# A nanobody against cilia- and flagella-associated protein 20

Let's begin with a proline. It sat in a loop of our target, cilia- and flagella-associated protein 20 from Eimeriidae, and both the framework and CDR3 of a nanobody gathered around it.

The target: MLPAFQSGYISILYSVGSHPLQLWARREGGGSSITKKRDDALGTTAIELRGPVPACHICCPPDPEKALGVTLPVIVLLVKNLNKLFSFEVQTVDSKGVKRRFRASNFQKTARIKPYLCTMPLRMDCGWVYVHLNLADLTRKAFGTNYVQTSRVQVHANCRLKRIFFAEYPFREDQLPEELRLPIEDITS

The starting nanobody: QVQLVESGGGLVQAGDSLRLSCAASGRTSSDGMSGWFRQALGKEREFVAVILLSGGSTYYTDSVKGRFTISRDNAKNTVYLQMNSLKPEDTAVYYCARDKDGDYNLDADRDEDAYWGQGTQVTVSS

The predicted pose of the binder on its target:
């Protein structure tokens, strides 16, 4: 259980180490894979989800009856664009106690707001990128209520992941602690 | 409310072909995903194929790639699965699914984000 007051950063996935998916349940349907791979551009290991989006995902926390309870409002994925279909979803609770789901995908052209689900297009540059959502801003704009906490995160194929974390405020990349940054790519090499 | 009706299943021999149809009725979106899942006796439901309704891009599980083709007819609001070179391992109940309101919500493990048909049996004898 996380403390009632949270600040700074809270990490829920880090690709390095012996058990990087310890906090996650996995679904590896036919034709898909979830593996640890060395990524040359990253210079270290990444978690790769590959396959059809409907067949392949990871979900945190692994117990469907439990919730994360993260109150920090900015979720950040350090993720590699594989030029294939990709999506992720964040389940939240708002100030009226209502579960609100936010799904982002690169195969959707327009946003759609329903009472319990907001789906939105995700545009990603080539290679490794920061993908982030300001859940407080989105909750206000989509539902007219205030964000309280994140209860679950689900990430589908296709991607490579270095880290997933929550932040207290929107950020510029140079403001992040070094361990939360992507390496600077040297184009001249 | 959207209803999906599968048809075209049956008993065939290995090497035969079948064509499954999934007709959608009610208020449907021109966006989103539609596709096929299958469940063999005693096994979990598994992904087979999906088509993006607006762009026509298609994706398949590895075991059917090159043998099965998913397609659509937007005028008839129908999605098809052409199944060639059928094998006994393809024996299953085939379910079509369509995400709700073009929300791109198809997921093998989550029923609530999609409309589902009642299923059609495909049996392939050796």
């Amino acid at each position: 259980m996380l403390p009632a007051f949270q600040s700074g950063y809270i990490s829920i996935l880090y690709s390095v180490g012996s058990h990087p998916l310890q906090l996650w349940a996995r679904r590896e349907g036919g034709g898909s894979s979830i593996t640890k791979k060395r990524d040359d551009a990253l210079g270290t290991t990444a978690i790769e989800l590959r396959g059809p989006v409907p067949a392949c995902h990871i979900c945190c926390p692994p117990d469907p009856e439990k919730a994360l309870g993260v109150t920090l409002p900015v979720i950040v994925l350090l993720v590699k664009n594989l030029n294939k279909l990709f999506s992720f979803e964040v389940q939240t609770v708002d100030s009226k106690g209502v579960k609100r789901r936010f799904r982002a995908s690169n195969f959707q052209k327009t946003a759609r707001i329903k009472p319990y689900l907001c789906t939105m297009p995700l545009r990603m540059d080539c290679g490794w990128v920061y993908v982030h959502l300001n859940l407080a801003d989105l909750t206000r704009k989509a539902f007219g209520t205030n964000y309280v906490q994140t209860s679950r995160v689900q990430v589908h194929a296709n991607c490579r992941l270095k880290r997933i974390f929550f932040a207290e405020y929107p950020f510029r990349e140079d403001q992040l602690p070094e361990e939360l940054r992507l390496p600077i790519e040297d184009i001249t090499s | 409310q959207v209803q999906l009706v599968e048809s075209g299943g049956g008993l065939v021999q290995a090497g035969d072909s079948l064509r499954l149809s999934c007709a959608a009725s009610g208020r449907t979106s021109s966006d989103g995903m539609s596709g096929w899942f299958r469940q063999a006796l005693g096994k979990e439901r598994e992904f087979v194929a999906v088509i993006l309704l607006s762009g026509g891009s298609t994706y398949y599980t590895d075991s059917v790639k090159g043998r099965f083709t998913i397609s659509r007819d937007n005028a008839k609001n129908t999605v098809y699965l052409q199944m060639n070179s059928l094998k006994p391992e393809d024996t299953a109940v085939y379910y079509c699914a369509r995400d709700k309101d073009g929300d791109y919500n198809l997921d093998a493990d989550r029923d609530e984000d999609a409309y589902w048909g009642q299923g059609t049996q495909v049996t392939v004898s050796s």

Numbering ran sequentially along each chain, with no antibody scheme. Every structure and every effect on binding here was computed, and none was measured.

That proline was P54. The target's loops also offered L85 and F107, while its strands displayed the basic R27, R101, R103, R112 and K114 and the acidic E89. Each mutant was made from the best design so far, the baseline, and compared with it.

## L106W

In the nanobody's CDR3, L106 rested against the target's P54. With tryptophan there, the modelled complex seemed more loosely bound. No reliable pose emerged, so we can only suspect that the indole was too bulky.

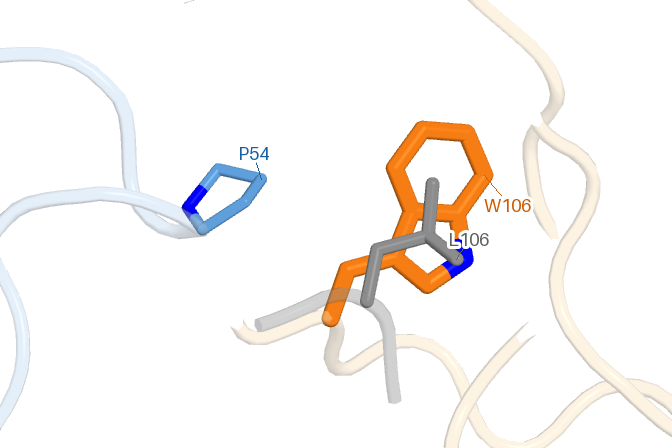
L106W beside the target's P54, with the old side chain in gray, the new one in orange and target residues in blue. Each close-up shows one of several predicted models, with close polar atoms joined by dashes; some don't hold up in repeat predictions, and the text doesn't count them.

## R110Y

R110 of CDR3 formed a salt bridge with the target's E89, despite lying near the target's R101. Predicted binding after R110Y was weaker. The pose was uncertain, but tyrosine cannot supply a positive charge, and that may have mattered.

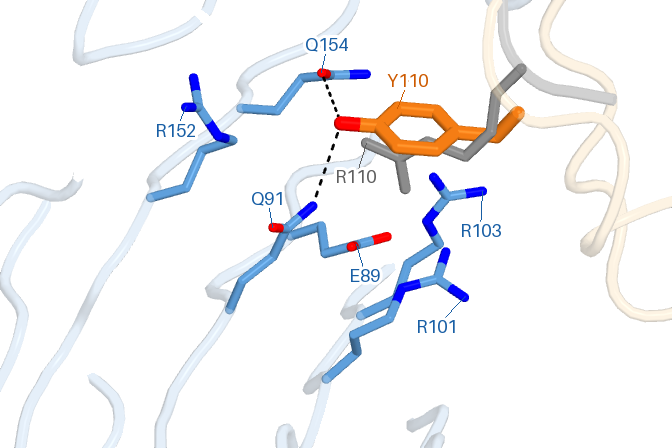
R110Y with the target's E89, R101, R103 and Q154.

## Y59F

Let's talk about Y59F, in CDR2, where the tyrosine leaned on the target's L85. It made no real difference to computed binding. Phenylalanine kept no consistent contact, suggesting that the tyrosine had contributed little.

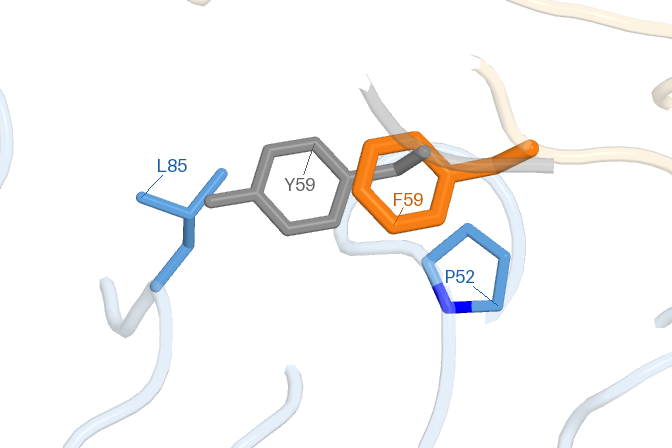
Y59F with the target's P52 and L85.

## Y104F

Consider Y104F, at a CDR3 tyrosine lying against the target's F107 and Q108. Relative to the baseline, expected affinity was neither raised nor lowered. Phenylalanine touched the same residues, so the hydroxyl appeared dispensable.

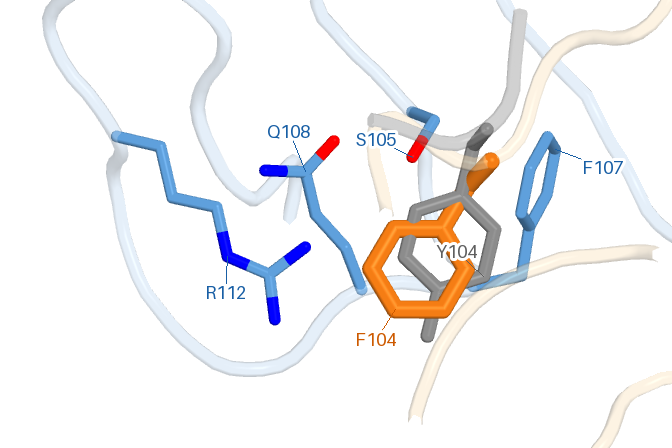
Y104F with the target's F107 and Q108.

## Y59W

Y59W enlarged the CDR2 ring that met the target's L85. Set against the baseline, its predicted binding was about the same. Tryptophan reached the target's P52 as well as L85, but framework residues F47 and F37 lost touch with the target's P54. Perhaps gain and loss cancelled.

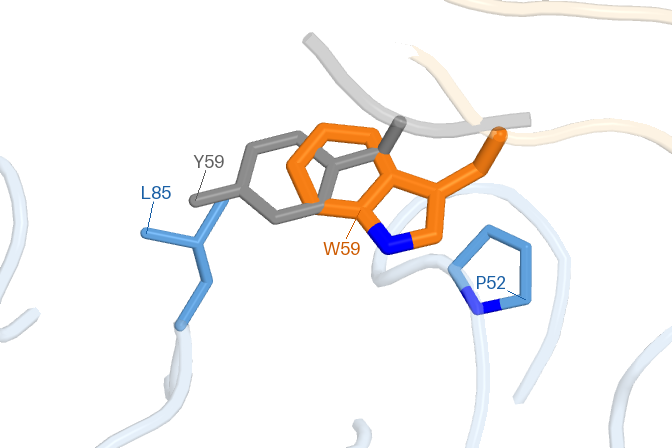
Y59W with the target's P52 and L85.

## N105E

N105 of CDR3 lay against the target's R103 and hydrogen-bonded to it. With glutamate there, the modelled complex seemed less tightly bound. The new acid formed salt bridges with the target's R101 and R103 and touched L117, but it also approached E89, and the nanobody's D107 lost its hydrogen bond to the target's Q154. Repulsion and crowding plausibly outweighed the attraction.

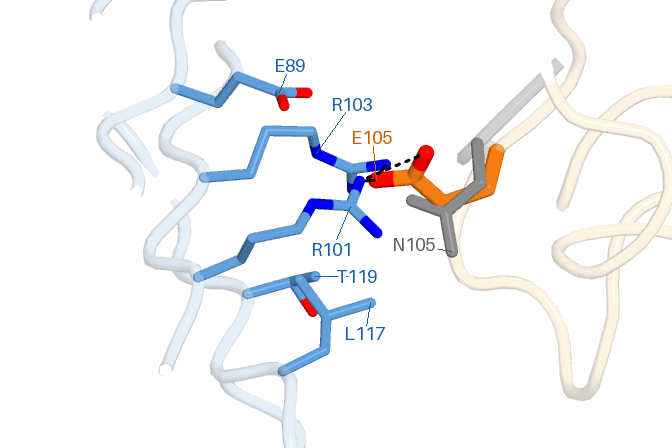
N105E with the target's E89, R101, R103 and L117.

## D113L

D113 of CDR3 paired with the target's R101, while sitting near its E89. Computed binding after D113L was weaker. Leucine only grazed R101, and the backbone hydrogen bond from the nanobody's A108 to the target's P54 disappeared. A new one, from the nanobody's D101 to the target's K114, apparently could not make up for these losses.

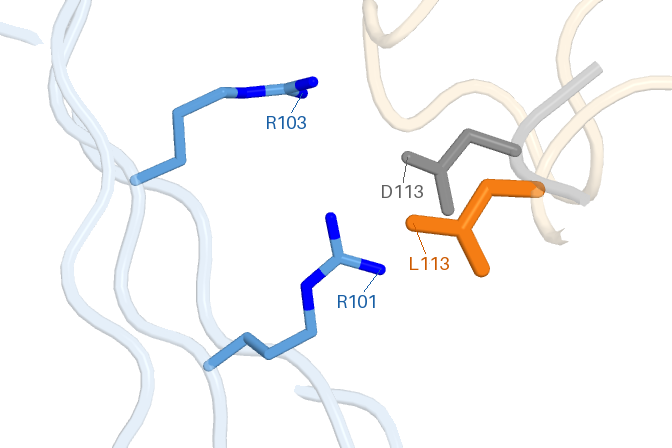
D113L with the target's R101 and R103.

## L106R

Now let's talk about L106R, replacing the CDR3 leucine on the target's P54. It greatly hurt predicted binding, and no pose could be trusted. A long, positive side chain was probably a poor match for a nonpolar ring with target arginines nearby.

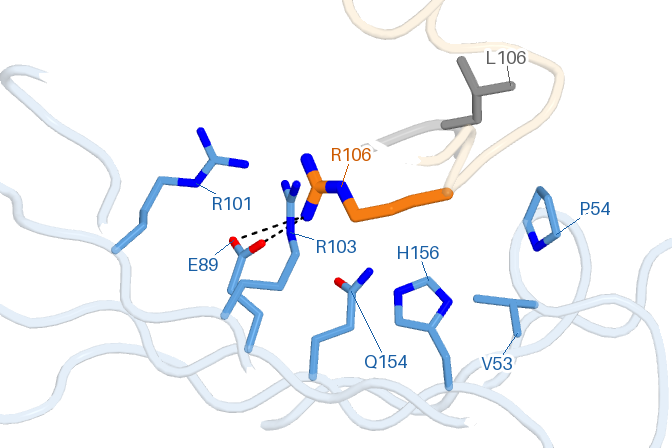
L106R with the target's P54, E89, R101 and R103.

## Y59Q

Consider Y59Q, exchanging the CDR2 ring on the target's L85 for an amide. Expected affinity rose sharply, and this mutant became the baseline.

Glutamine touched the target's P52 and L85 and hydrogen-bonded to the backbone of V53. The nanobody's V50 met the target's P54 as F37 let go, and its D62 gained a backbone hydrogen bond with the target's G30. Tryptophan had also reached P52 and L85 without benefit, so the likely advantage was a flexible amide that could satisfy the loop's backbone.

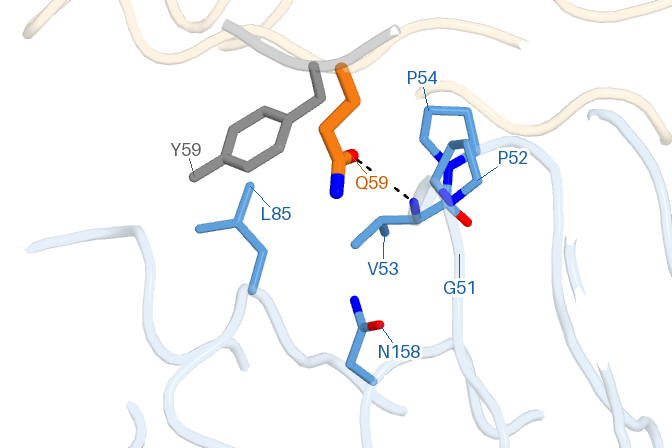
Y59Q with the target's P52, V53, P54 and L85.

## S57R

S57 of CDR2 had no lasting contact with the target. When S57R was set against the new baseline, their predicted binding was indistinguishable. Arginine reached the target's L85, but the nanobody's D107 and R110 lost their links to the target's Q154 and E89, respectively, possibly offsetting the gain.

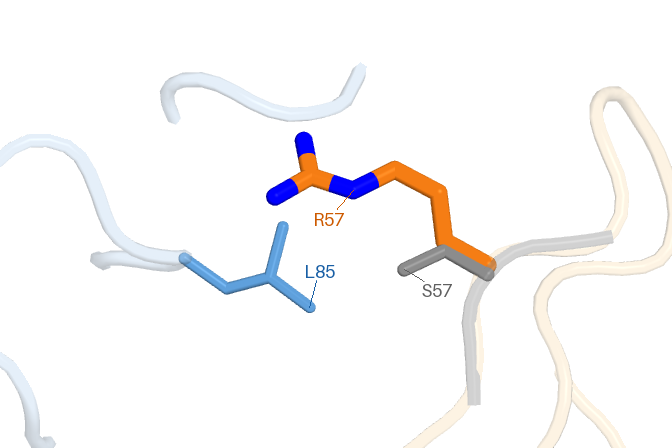
S57R with the target's L85.

## L52M

In the baseline, L52 of CDR2 touched both L85 and F107 of the target. With methionine there, the modelled complex seemed more loosely bound. Methionine kept only L85, while the nanobody's D103 traded a backbone hydrogen bond to the target's R103 for a salt bridge with R112. Branched leucine probably fitted the hydrophobic patch better.

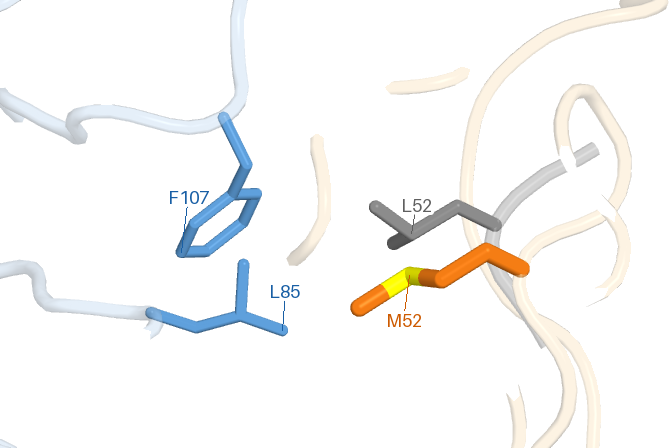
L52M with the target's L85 and F107.

## L52A

L52A shortened that same leucine, the one touching the target's L85 and F107. Computed binding afterward was much weaker. Alanine held neither partner. Losing F107 had been costly and losing both was costlier, which suggested that this side chain needed to span the patch.

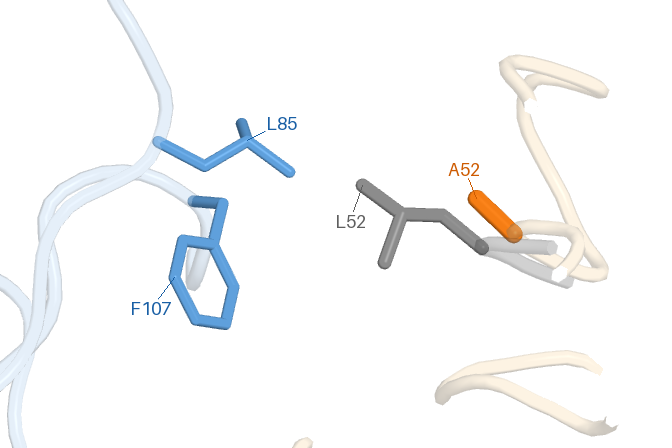
L52A with the target's L85 and F107.

## N105G

Let's turn to N105G, which removed the CDR3 amide bonded to the target's R103. It helped predicted binding and joined Y59Q in the baseline.

Glycine scarcely touched R103, but the nanobody's D113 now paired with that arginine, and its D103 with the target's R112. This came despite the nanobody's R110 nearing R103, and Q59 and D101 losing their packing on the target's L85 and K114. Where glutamate had added bulk and charge, glycine perhaps made room for acids already present.

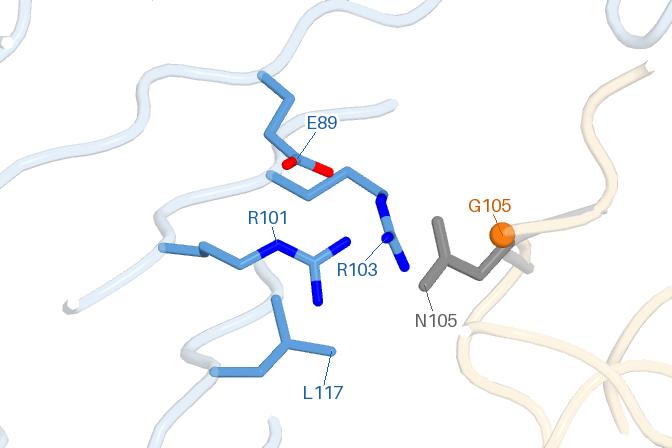
N105G with the target's E89, R101, R103 and L117.

## Y104N

Consider Y104N, taking away the CDR3 ring on the target's F107 and Q108. Expected affinity stayed about level with the baseline. Asparagine retained only F107, so even the aromatic ring seemed optional.

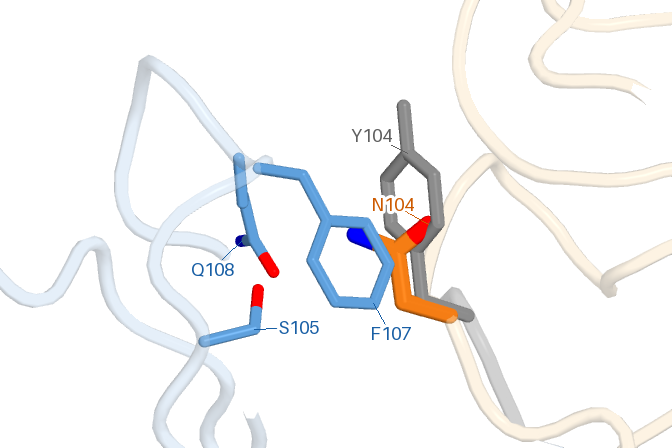
Y104N with the target's F107 and Q108.

## A108I

A108 of CDR3 made a backbone-to-backbone hydrogen bond with the target's P54. Set against the baseline, A108I was predicted to be the superior binder, and the change was carried forward. Isoleucine preserved that bond and settled against the target's R27, while the nanobody's Q59 regained the target's L85. Arginine has a hydrocarbon stem, which probably offered the larger side chain a surface to cover.

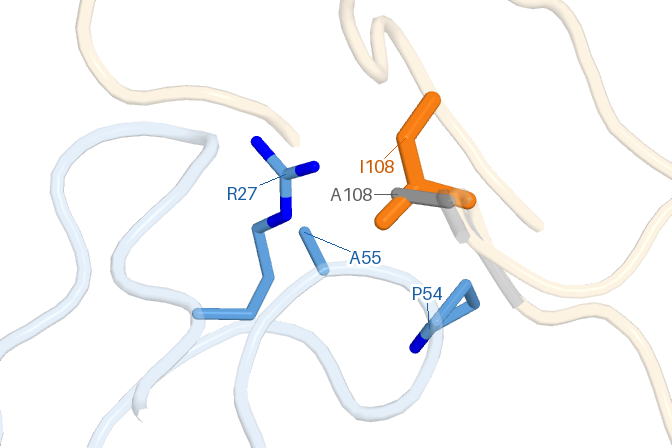
A108I with the target's R27, P54 and A55.

## L106F

L106F put a phenyl ring in place of the CDR3 leucine on the target's P54. The modelled complex seemed less tightly bound. Phenylalanine still met P54, joined by the nanobody's D107, but Q59 lost the target's L85 and D103 lost its salt bridge to the target's R112. As with tryptophan and arginine, a larger side chain may have disturbed a snug fit.

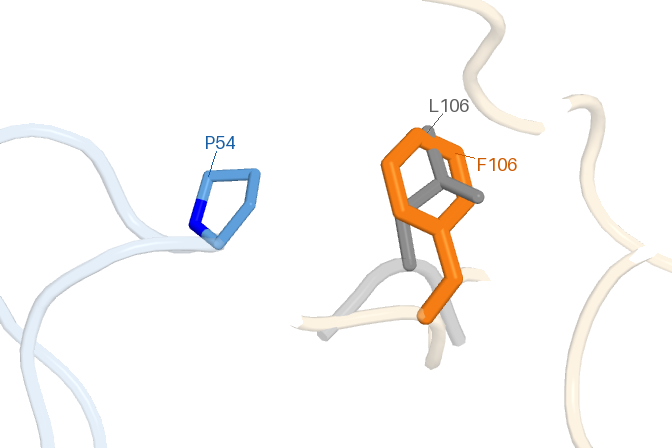
L106F with the target's P54.

## D101Y

D101 of CDR3 had a salt bridge to the target's K114 and a backbone hydrogen bond to its R112. Computed binding after D101Y was essentially the same. Tyrosine kept the backbone bond and lay against K114, though the nanobody's T61 and D103 lost bonds to the target's G30 and R112, respectively. Packing may have stood in for charge pairing.

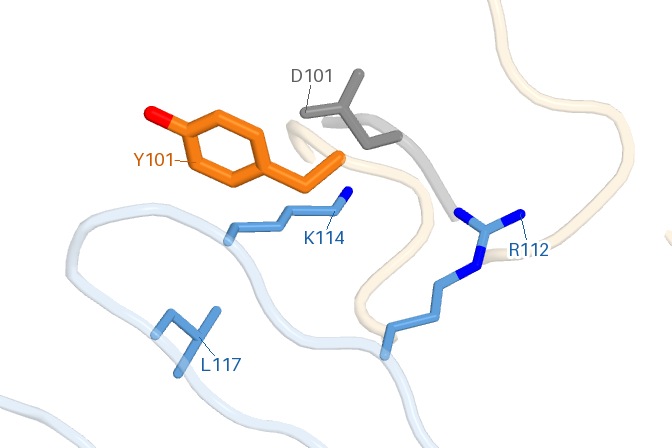
D101Y with the target's R112, K114 and L117.

## The resulting design

The best design was Y59Q+N105G+A108I. It was predicted to bind far better than the starting nanobody, with a confidently modelled interface.

Its sequence: QVQLVESGGGLVQAGDSLRLSCAASGRTSSDGMSGWFRQALGKEREFVAVILLSGGSTQYTDSVKGRFTISRDNAKNTVYLQMNSLKPEDTAVYYCARDKDGDYGLDIDRDEDAYWGQGTQVTVSS

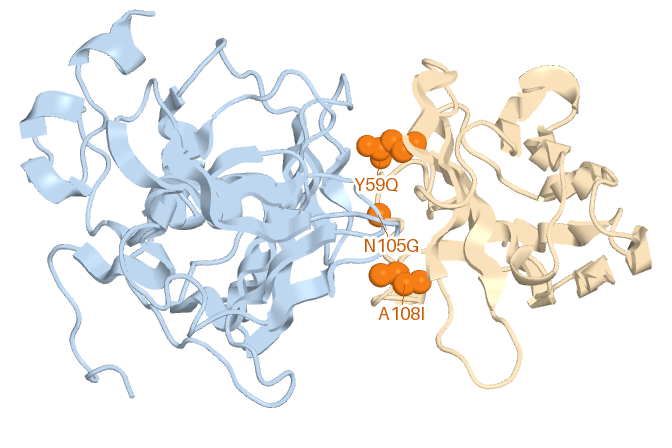
The whole final complex, with the target in pale blue, the nanobody in pale orange and the side chains that differ from the start as orange spheres.

## What this target wants

So, back to the proline. Around the target's P54, the predictions favored leucine at nanobody position 106, glutamine at 59 to bond with the loop's backbone, and isoleucine at 108 to cover the target's R27. Beside that loop, they favored leucine at 52, spanning the target's L85 and F107.

On the strands, they favored keeping the nanobody's D113 opposite the target's R101 and R103, with glycine at 105 apparently leaving room. Arginine at 110, facing the target's E89, was preferred to tyrosine, though its salt bridge may not be the whole reason, since S57R lost that bridge at no net cost. Nanobody positions 57, 101 and 104 tolerated the changes tried.

The predictions argued against larger residues at 106, especially arginine, against methionine or alanine at 52, and against giving up the charges at 110 and 113. They also disfavored glutamate at 105, where new salt bridges came with a like-charged neighbor.